# Editing a nanobody against a Streptomyces tetratricopeptide repeat protein

Target, a tetratricopeptide repeat protein from Streptomyces: MRRVSGLDPQKVRQDAAERPADVAAQSAAADLDLVGGHVDDAFGRLVDTVRVTAGDDRNKARLHLLDLFEVVGAEDPRVTAARTALARVLF

Starting nanobody, numbered sequentially along its chain: QVQLVESGGALVQPGGSLRLSCAASGFTVSDDVMRWYRQAPGKEREWVAGMLQGGSLISYEDSVKGRFTISRDDARNTVYLQMNSLKPEDTAVYYCNVLRRGEYWGQGTQVTVSS

Co-folded model of the target and the binder:
Amino acid sequence: MRRVSGLDPQKVRQDAAERPADVAAQSAAADLDLVGGHVDDAFGRLVDTVRVTAGDDRNKARLHLLDLFEVVGAEDPRVTAARTALARVLF
Amino acid sequence: QVQLVESGGALVQPGGSLRLSCAASGFTVSDDVMRWYRQAPGKEREWVAGMLQGGSLISYEDSVKGRFTISRDDARNTVYLQMNSLKPEDTAVYYCNVLRRGEYWGQGTQVTVSS
């Protein structure tokens, strides 16, 4: 999992909007969503990234999402919902 | 057990400055996502500023950007909110928040900006 050091929030959002299948860009935007308290947005972003990627990129997106589940807490209903959404995309 | 204790809230005049402190115990502030929220009378609690674990990403709500600065002192396990150019609309109870295997809140500290 890669996190870009020295992030500019405006550039992070712009990069993610321009490149929906770029896992690093989407991961940075999900981190920004999490910092801002927008947990469902962070999860939805990475589920969508998993949906539109394949192979190694898909696995990187999935692993970053799992890291965010850990941060938010396994018992959180938003984590439970996102695990279901992730499973639907993977299978 | 996770605890967050805010302090530094006060009555200040418009244009003034104030530094809020959030003393944390039960975890290390650099390891987790730290955020400041505020709640004005009759309004919903709103996000103000946040810091990703390790401090690599810091973000602010648009109305405070350029005026407020989030920071931390790892030696004192404390997160700060420096508030400059304060306006009456900044009047609120300010809450510290940590996202660490769940969400934890402090009790809040009152900031009042009035002539």

All structures and binding effects here are model predictions, and experiments might show something different.

## 1. Leu57Phe

Predicted affinity falls sharply with Leu57Phe in CDR2. In the starting design, our first baseline, the leucine rests against target Leu7, Asp31 and Leu32. The variant has no reliable binding pose, suggesting that a rigid ring fits this surface poorly.

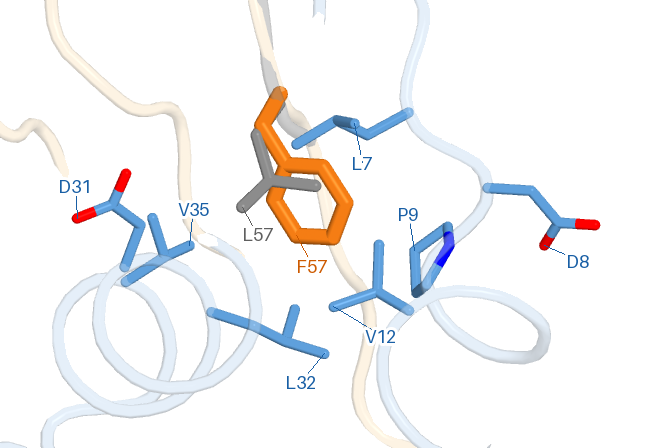
Leu57Phe laid onto the baseline pose near target Leu7, Asp31 and Leu32, with the old side chain gray, the new one orange and target residues blue. Dashes in these pictures mark polar contacts in a single prediction; some don't hold up in repeat predictions, and the text doesn't count them.

## 2. Gln53Glu

Gln53Glu in CDR2 underperforms in silico. The glutamine only grazes target Val71, and the variant cannot be placed with confidence. Added negative charge may be unwelcome near the acidic target, though so faint a contact explains little.

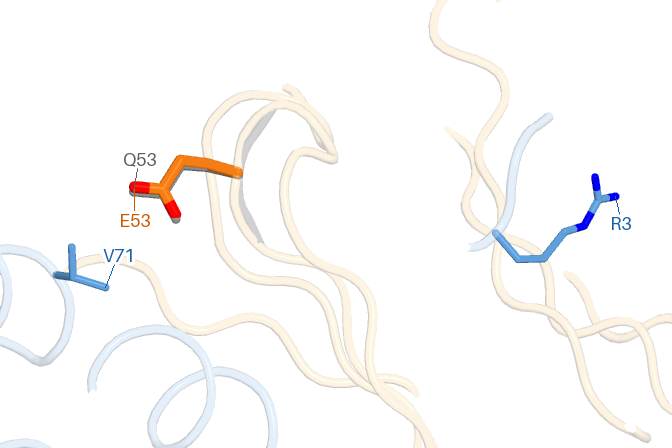
Gln53Glu with target Arg3 and Val71.

## 3. Arg100Ala

With Arg100Ala in CDR3, predicted affinity rises, and this variant becomes the baseline. Both side chains merely brush target Val71. Elsewhere, binder Leu99 loses contact with target Val72, while binder Glu103 gains a salt bridge to target Arg78 and comes close to the like-charged Asp76. Removing the long arginine may let the loop settle into this arrangement.

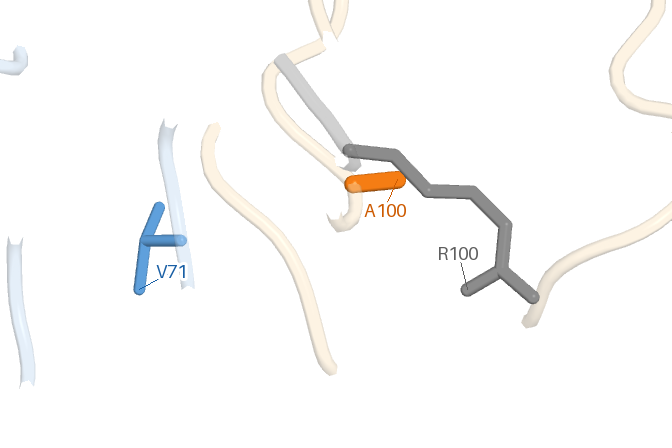
Arg100Ala beside target Val71.

## 4. Gly50Leu

Gly50Leu in CDR2 is computed to be strongly unfavorable. The glycine lies just within reach of target Val35, and the variant's pose is uncertain. There is probably no room for a large side chain here.

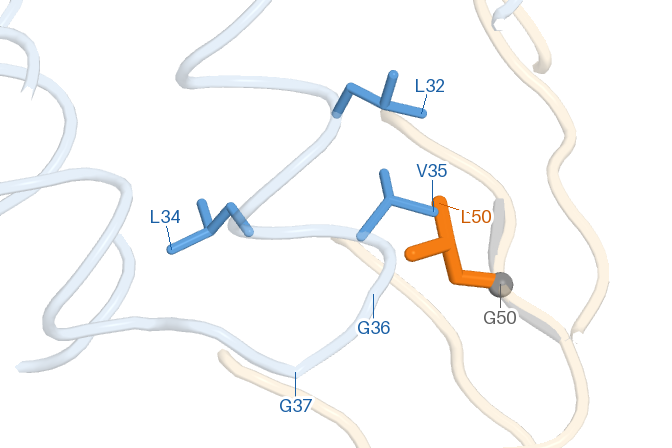
Gly50Leu laid onto the baseline pose near target Leu34, Val35 and Gly36.

## 5. Ile58Phe

Predicted binding is much weaker with Ile58Phe in CDR2. The isoleucine has only glancing contact with target Pro9, yet the variant yields no dependable pose. That contact alone does not account for the drop.

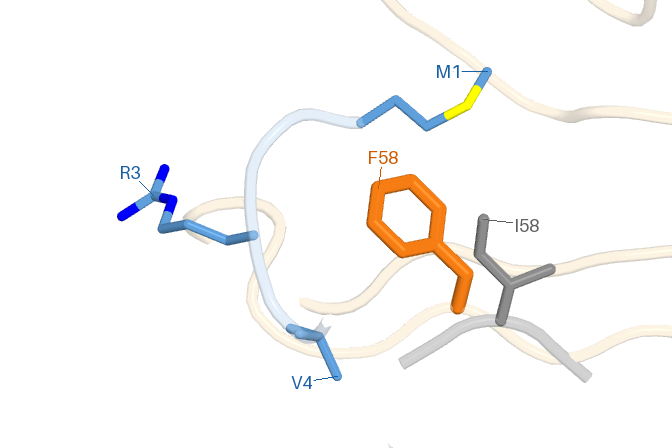
Ile58Phe with target Met1, Arg3 and Val4.

## 6. Val33Ile

Val33Ile in CDR1 outperforms the baseline in silico and is carried forward. Valine contacts target Val35, whereas isoleucine also reaches Leu34 and Val71. Its extra carbon appears to cover more of this hydrophobic patch while preserving valine's branched shape.

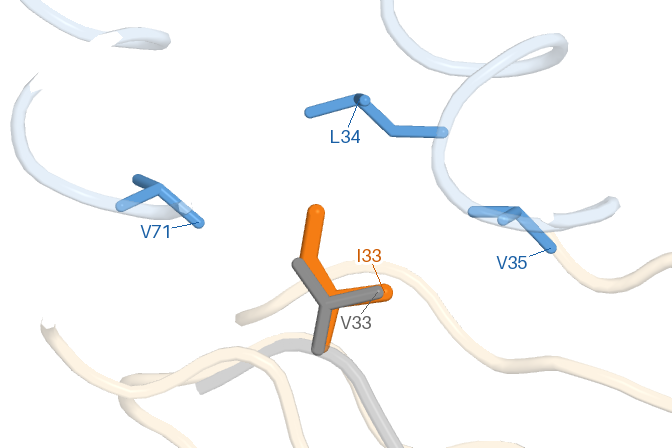
Val33Ile among target Leu34, Val35 and Val71.

## 7. Arg35His

Arg35His in CDR1 brings a steep decrease in predicted affinity. The arginine hydrogen-bonds to the backbone of target Leu34 and lies against Val35. With histidine the pose is unreliable, plausibly because the shorter side chain cannot reach that backbone.

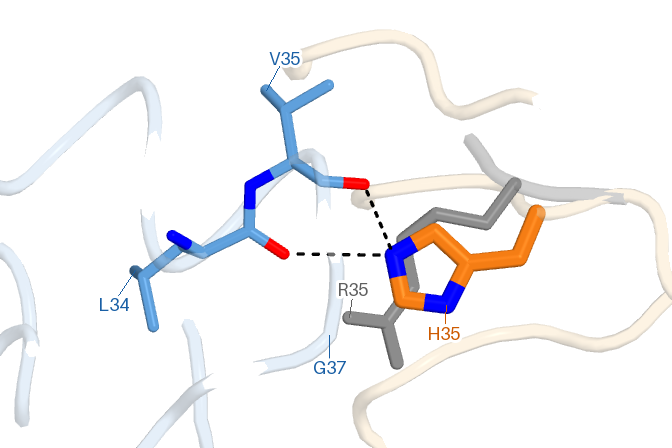
Arg35His near target Leu34, Val35 and Gly37.

## 8. Ser59Val

For Ser59Val in CDR2, predicted affinity falls a long way. The serine lightly touches target Pro9, Arg13, Leu32 and Val35, and the variant has no trustworthy pose. Although much of that neighborhood is hydrophobic, a branched side chain may crowd it.

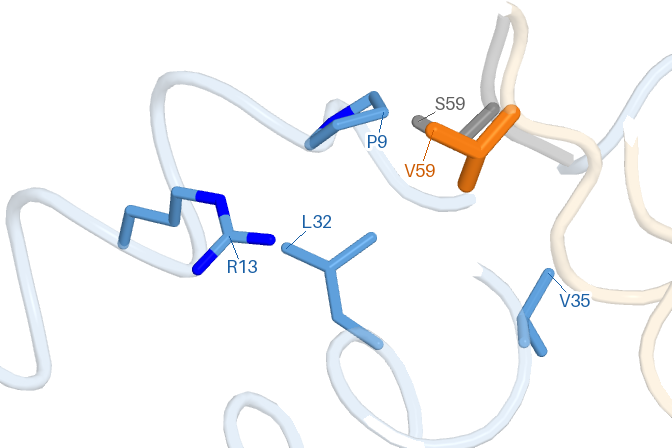
Ser59Val among target Pro9, Arg13, Leu32 and Val35.

## 9. Asp32Ser

Predicted binding is much stronger with Asp32Ser in CDR1, which joins the baseline. Neither residue makes lasting contact with the target, so direct interactions do not explain the gain. Less negative charge or a change in loop shape could contribute.

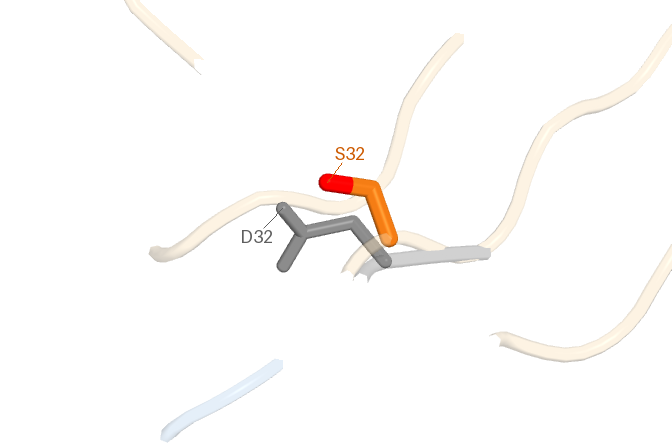
Asp32Ser, with no target residue close enough to draw.

## 10. Ser59Val

On the updated baseline, Ser59Val underperforms badly in silico. Valine turns serine's light touches into firmer contact with target Pro9, Leu32 and Val35. However, binder Trp47 loses its packing against target Val35, and binder Leu57 its contact with target Asp31. Filling one spot seems to displace the neighbors.

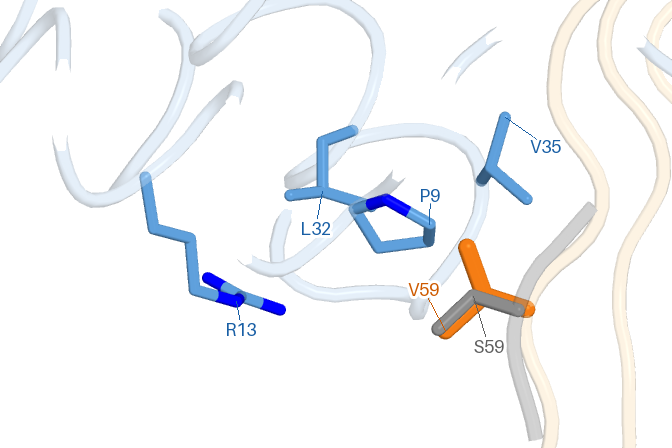
Ser59Val on the updated baseline, with target Pro9, Arg13, Leu32 and Val35.

## 11. Ser30Gly

Ser30Gly in CDR1 leaves predicted affinity essentially unchanged, and the baseline keeps its serine. Neither residue steadily engages the target, consistent with a position that matters little to this interface.

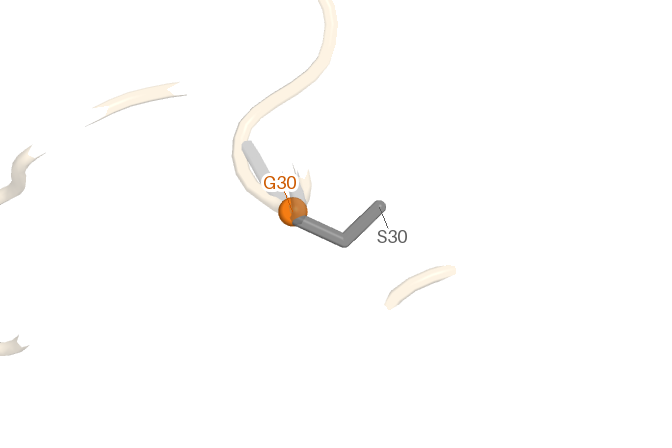
Ser30Gly, with no target residue within drawing range.

## 12. Gly102Arg

Predicted affinity decreases greatly with Gly102Arg in CDR3. The glycine forms backbone-to-backbone hydrogen bonds with target Val71 and Val72, residues that arginine only skims. Binder Glu103 no longer sits near target Asp76, but any relief from repulsion does not compensate. A side chain probably prevents the close approach those bonds need.

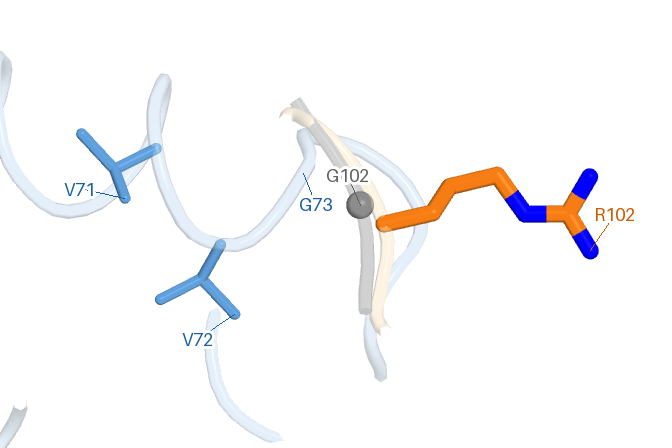
Gly102Arg beside target Val71, Val72 and Gly73.

## 13. Leu57Phe

Tried on the current baseline, Leu57Phe is computed to be highly unfavorable. Leucine now nestles against target Leu7, Pro9, Asp31 and Leu32, while phenylalanine retains only Leu7 and Asp31. The larger residue contacts less of the target, again pointing to a mismatch in shape.

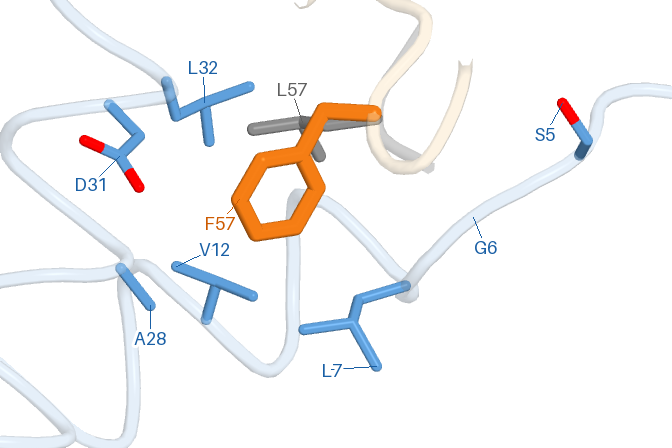
Leu57Phe with target residues including Leu7, Asp31 and Leu32.

## 14. Gly55Ser

With Gly55Ser in CDR2, predicted binding is weaker. Glycine brushes target Ser5, whereas the serine's backbone hydrogen-bonds to target Arg3. The new bond brings no net benefit, perhaps because the loop depends on glycine's conformational freedom.

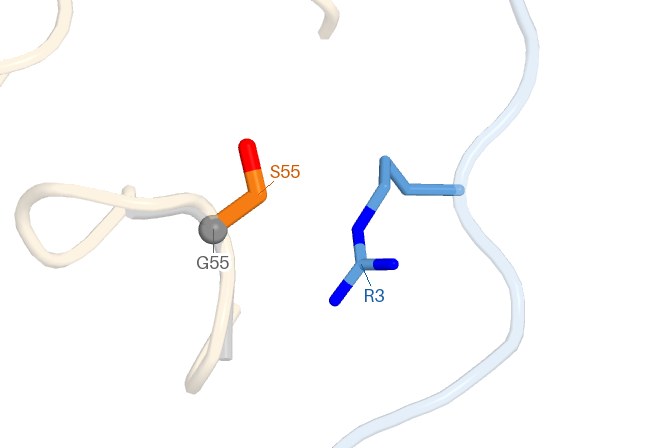
Gly55Ser next to target Arg3.

## 15. Leu99Val

Leu99Val in CDR3 sharply lowers predicted affinity. Leucine contacts target Leu34, but valine meets Val71 and Val72 instead. Binder Arg35 trades its packing against target Val35 for a hydrogen bond to that residue's backbone and contact with Gly37. Binder Leu57 loses target Pro9, and binder Gly102 loses its hydrogen bond to target Val71. The edit appears to shift the interface well beyond its own position.

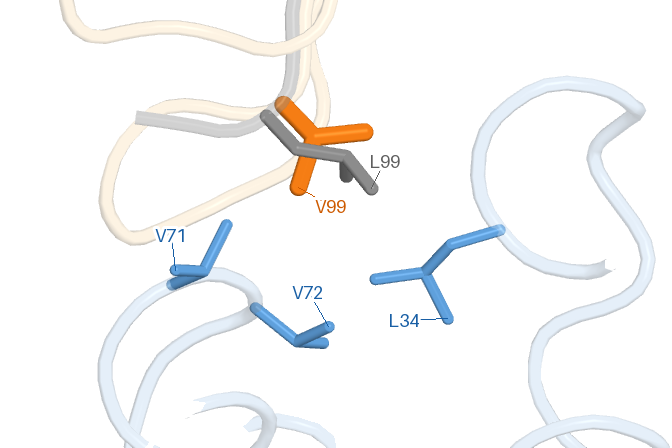
Leu99Val among target Leu34, Val71 and Val72.

## 16. Ile33Val

Predicted affinity falls with Ile33Val, which restores the original CDR1 residue. Valine keeps target Leu34 and Val35 but no longer reaches Val71. Binder Leu57 also loses target Pro9, and binder Gly102 its hydrogen bond to target Val71. This supports the inference that isoleucine's extra reach steadies the complex.

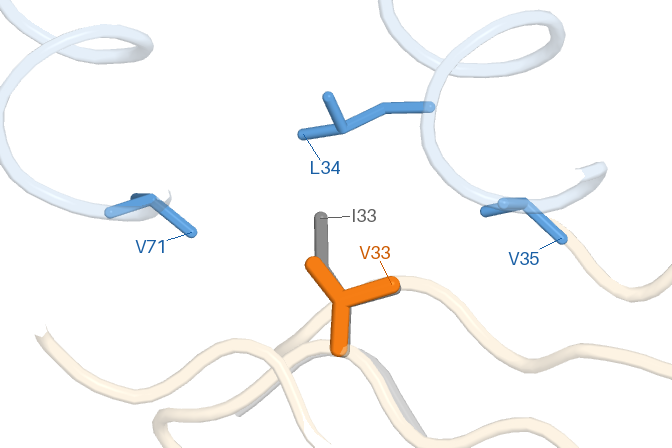
Ile33Val with target Leu34, Val35 and Val71.

## 17. Gly102Leu

Gly102Leu in CDR3 underperforms by a wide margin in silico. Where glycine hydrogen-bonds to the backbone of target Val71 and Val72, leucine leaves the pose unresolved. Charged and hydrophobic replacements both fare poorly, suggesting a problem of bulk or backbone geometry.

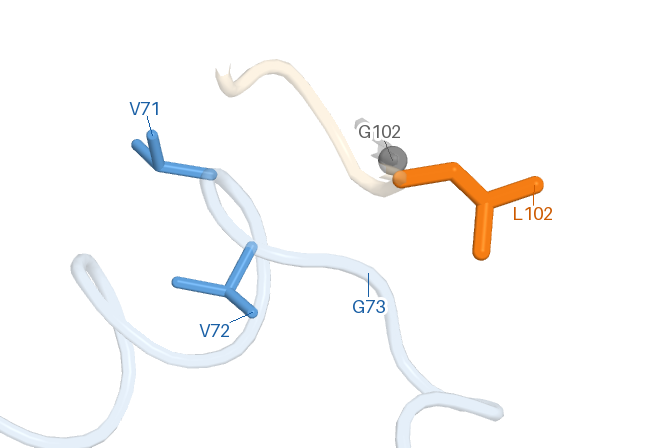
Gly102Leu laid onto the baseline pose near target Val71, Val72 and Gly73.

## 18. Leu99Ile

Predicted binding is far weaker with Leu99Ile in CDR3. Leucine sits against target Leu34, while the isoleucine variant cannot be positioned reliably. Isoleucine matches leucine in size but, like valine, branches next to the backbone, which may be what this position tolerates poorly.

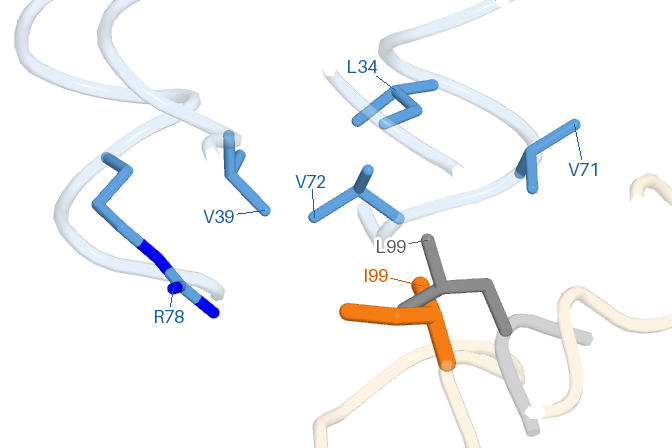
Leu99Ile with target residues including Leu34, Val71 and Val72.

## The resulting design

The best design carries Asp32Ser + Val33Ile + Arg100Ala. Its predicted binding is much stronger than the starting nanobody's, and its interface is modelled with confidence.

Final sequence: QVQLVESGGALVQPGGSLRLSCAASGFTVSDSIMRWYRQAPGKEREWVAGMLQGGSLISYEDSVKGRFTISRDDARNTVYLQMNSLKPEDTAVYYCNVLARGEYWGQGTQVTVSS

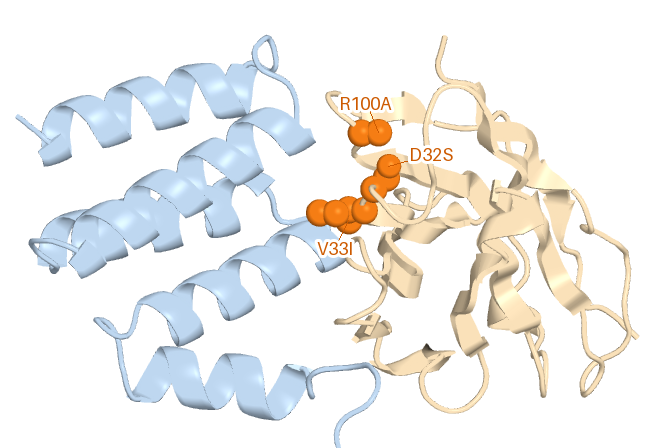
The final complex, with the target pale blue, the binder pale orange and side chains that differ from the start as orange spheres.

## What the predictions favor for this target

The predictions favor a close hydrophobic fit around the target's helical Leu34 and Val35. Binder position 33 does better with isoleucine, which also reaches target Val71, and position 99 prefers leucine to valine or isoleucine. Binder Leu52 and Leu57 cover target Asp31, with Leu57 extending to Leu7, Pro9 and Leu32.

Hydrogen bonds to the target's backbone complete the fit. Binder Arg35 bonds to target Leu34, framework Trp47 to Val35, Ser56 to Leu7, Arg101 to Val71, and Gly102 to Val71 and Val72. Salt bridges join binder Arg101 to target Glu70 and binder Glu103 to target Arg78. Of these binder positions, only 35 and 102 were edited, and both favor their original residues.

At the binder's margins, the predictions prefer serine to aspartate at 32 and alanine to arginine at 100. They argue against replacing the glycines at 50, 55 and 102, and against phenylalanine at 57 or 58, valine at 59 and glutamate at 53. A new contact is no guarantee of higher predicted affinity, especially when existing contacts are lost along the way.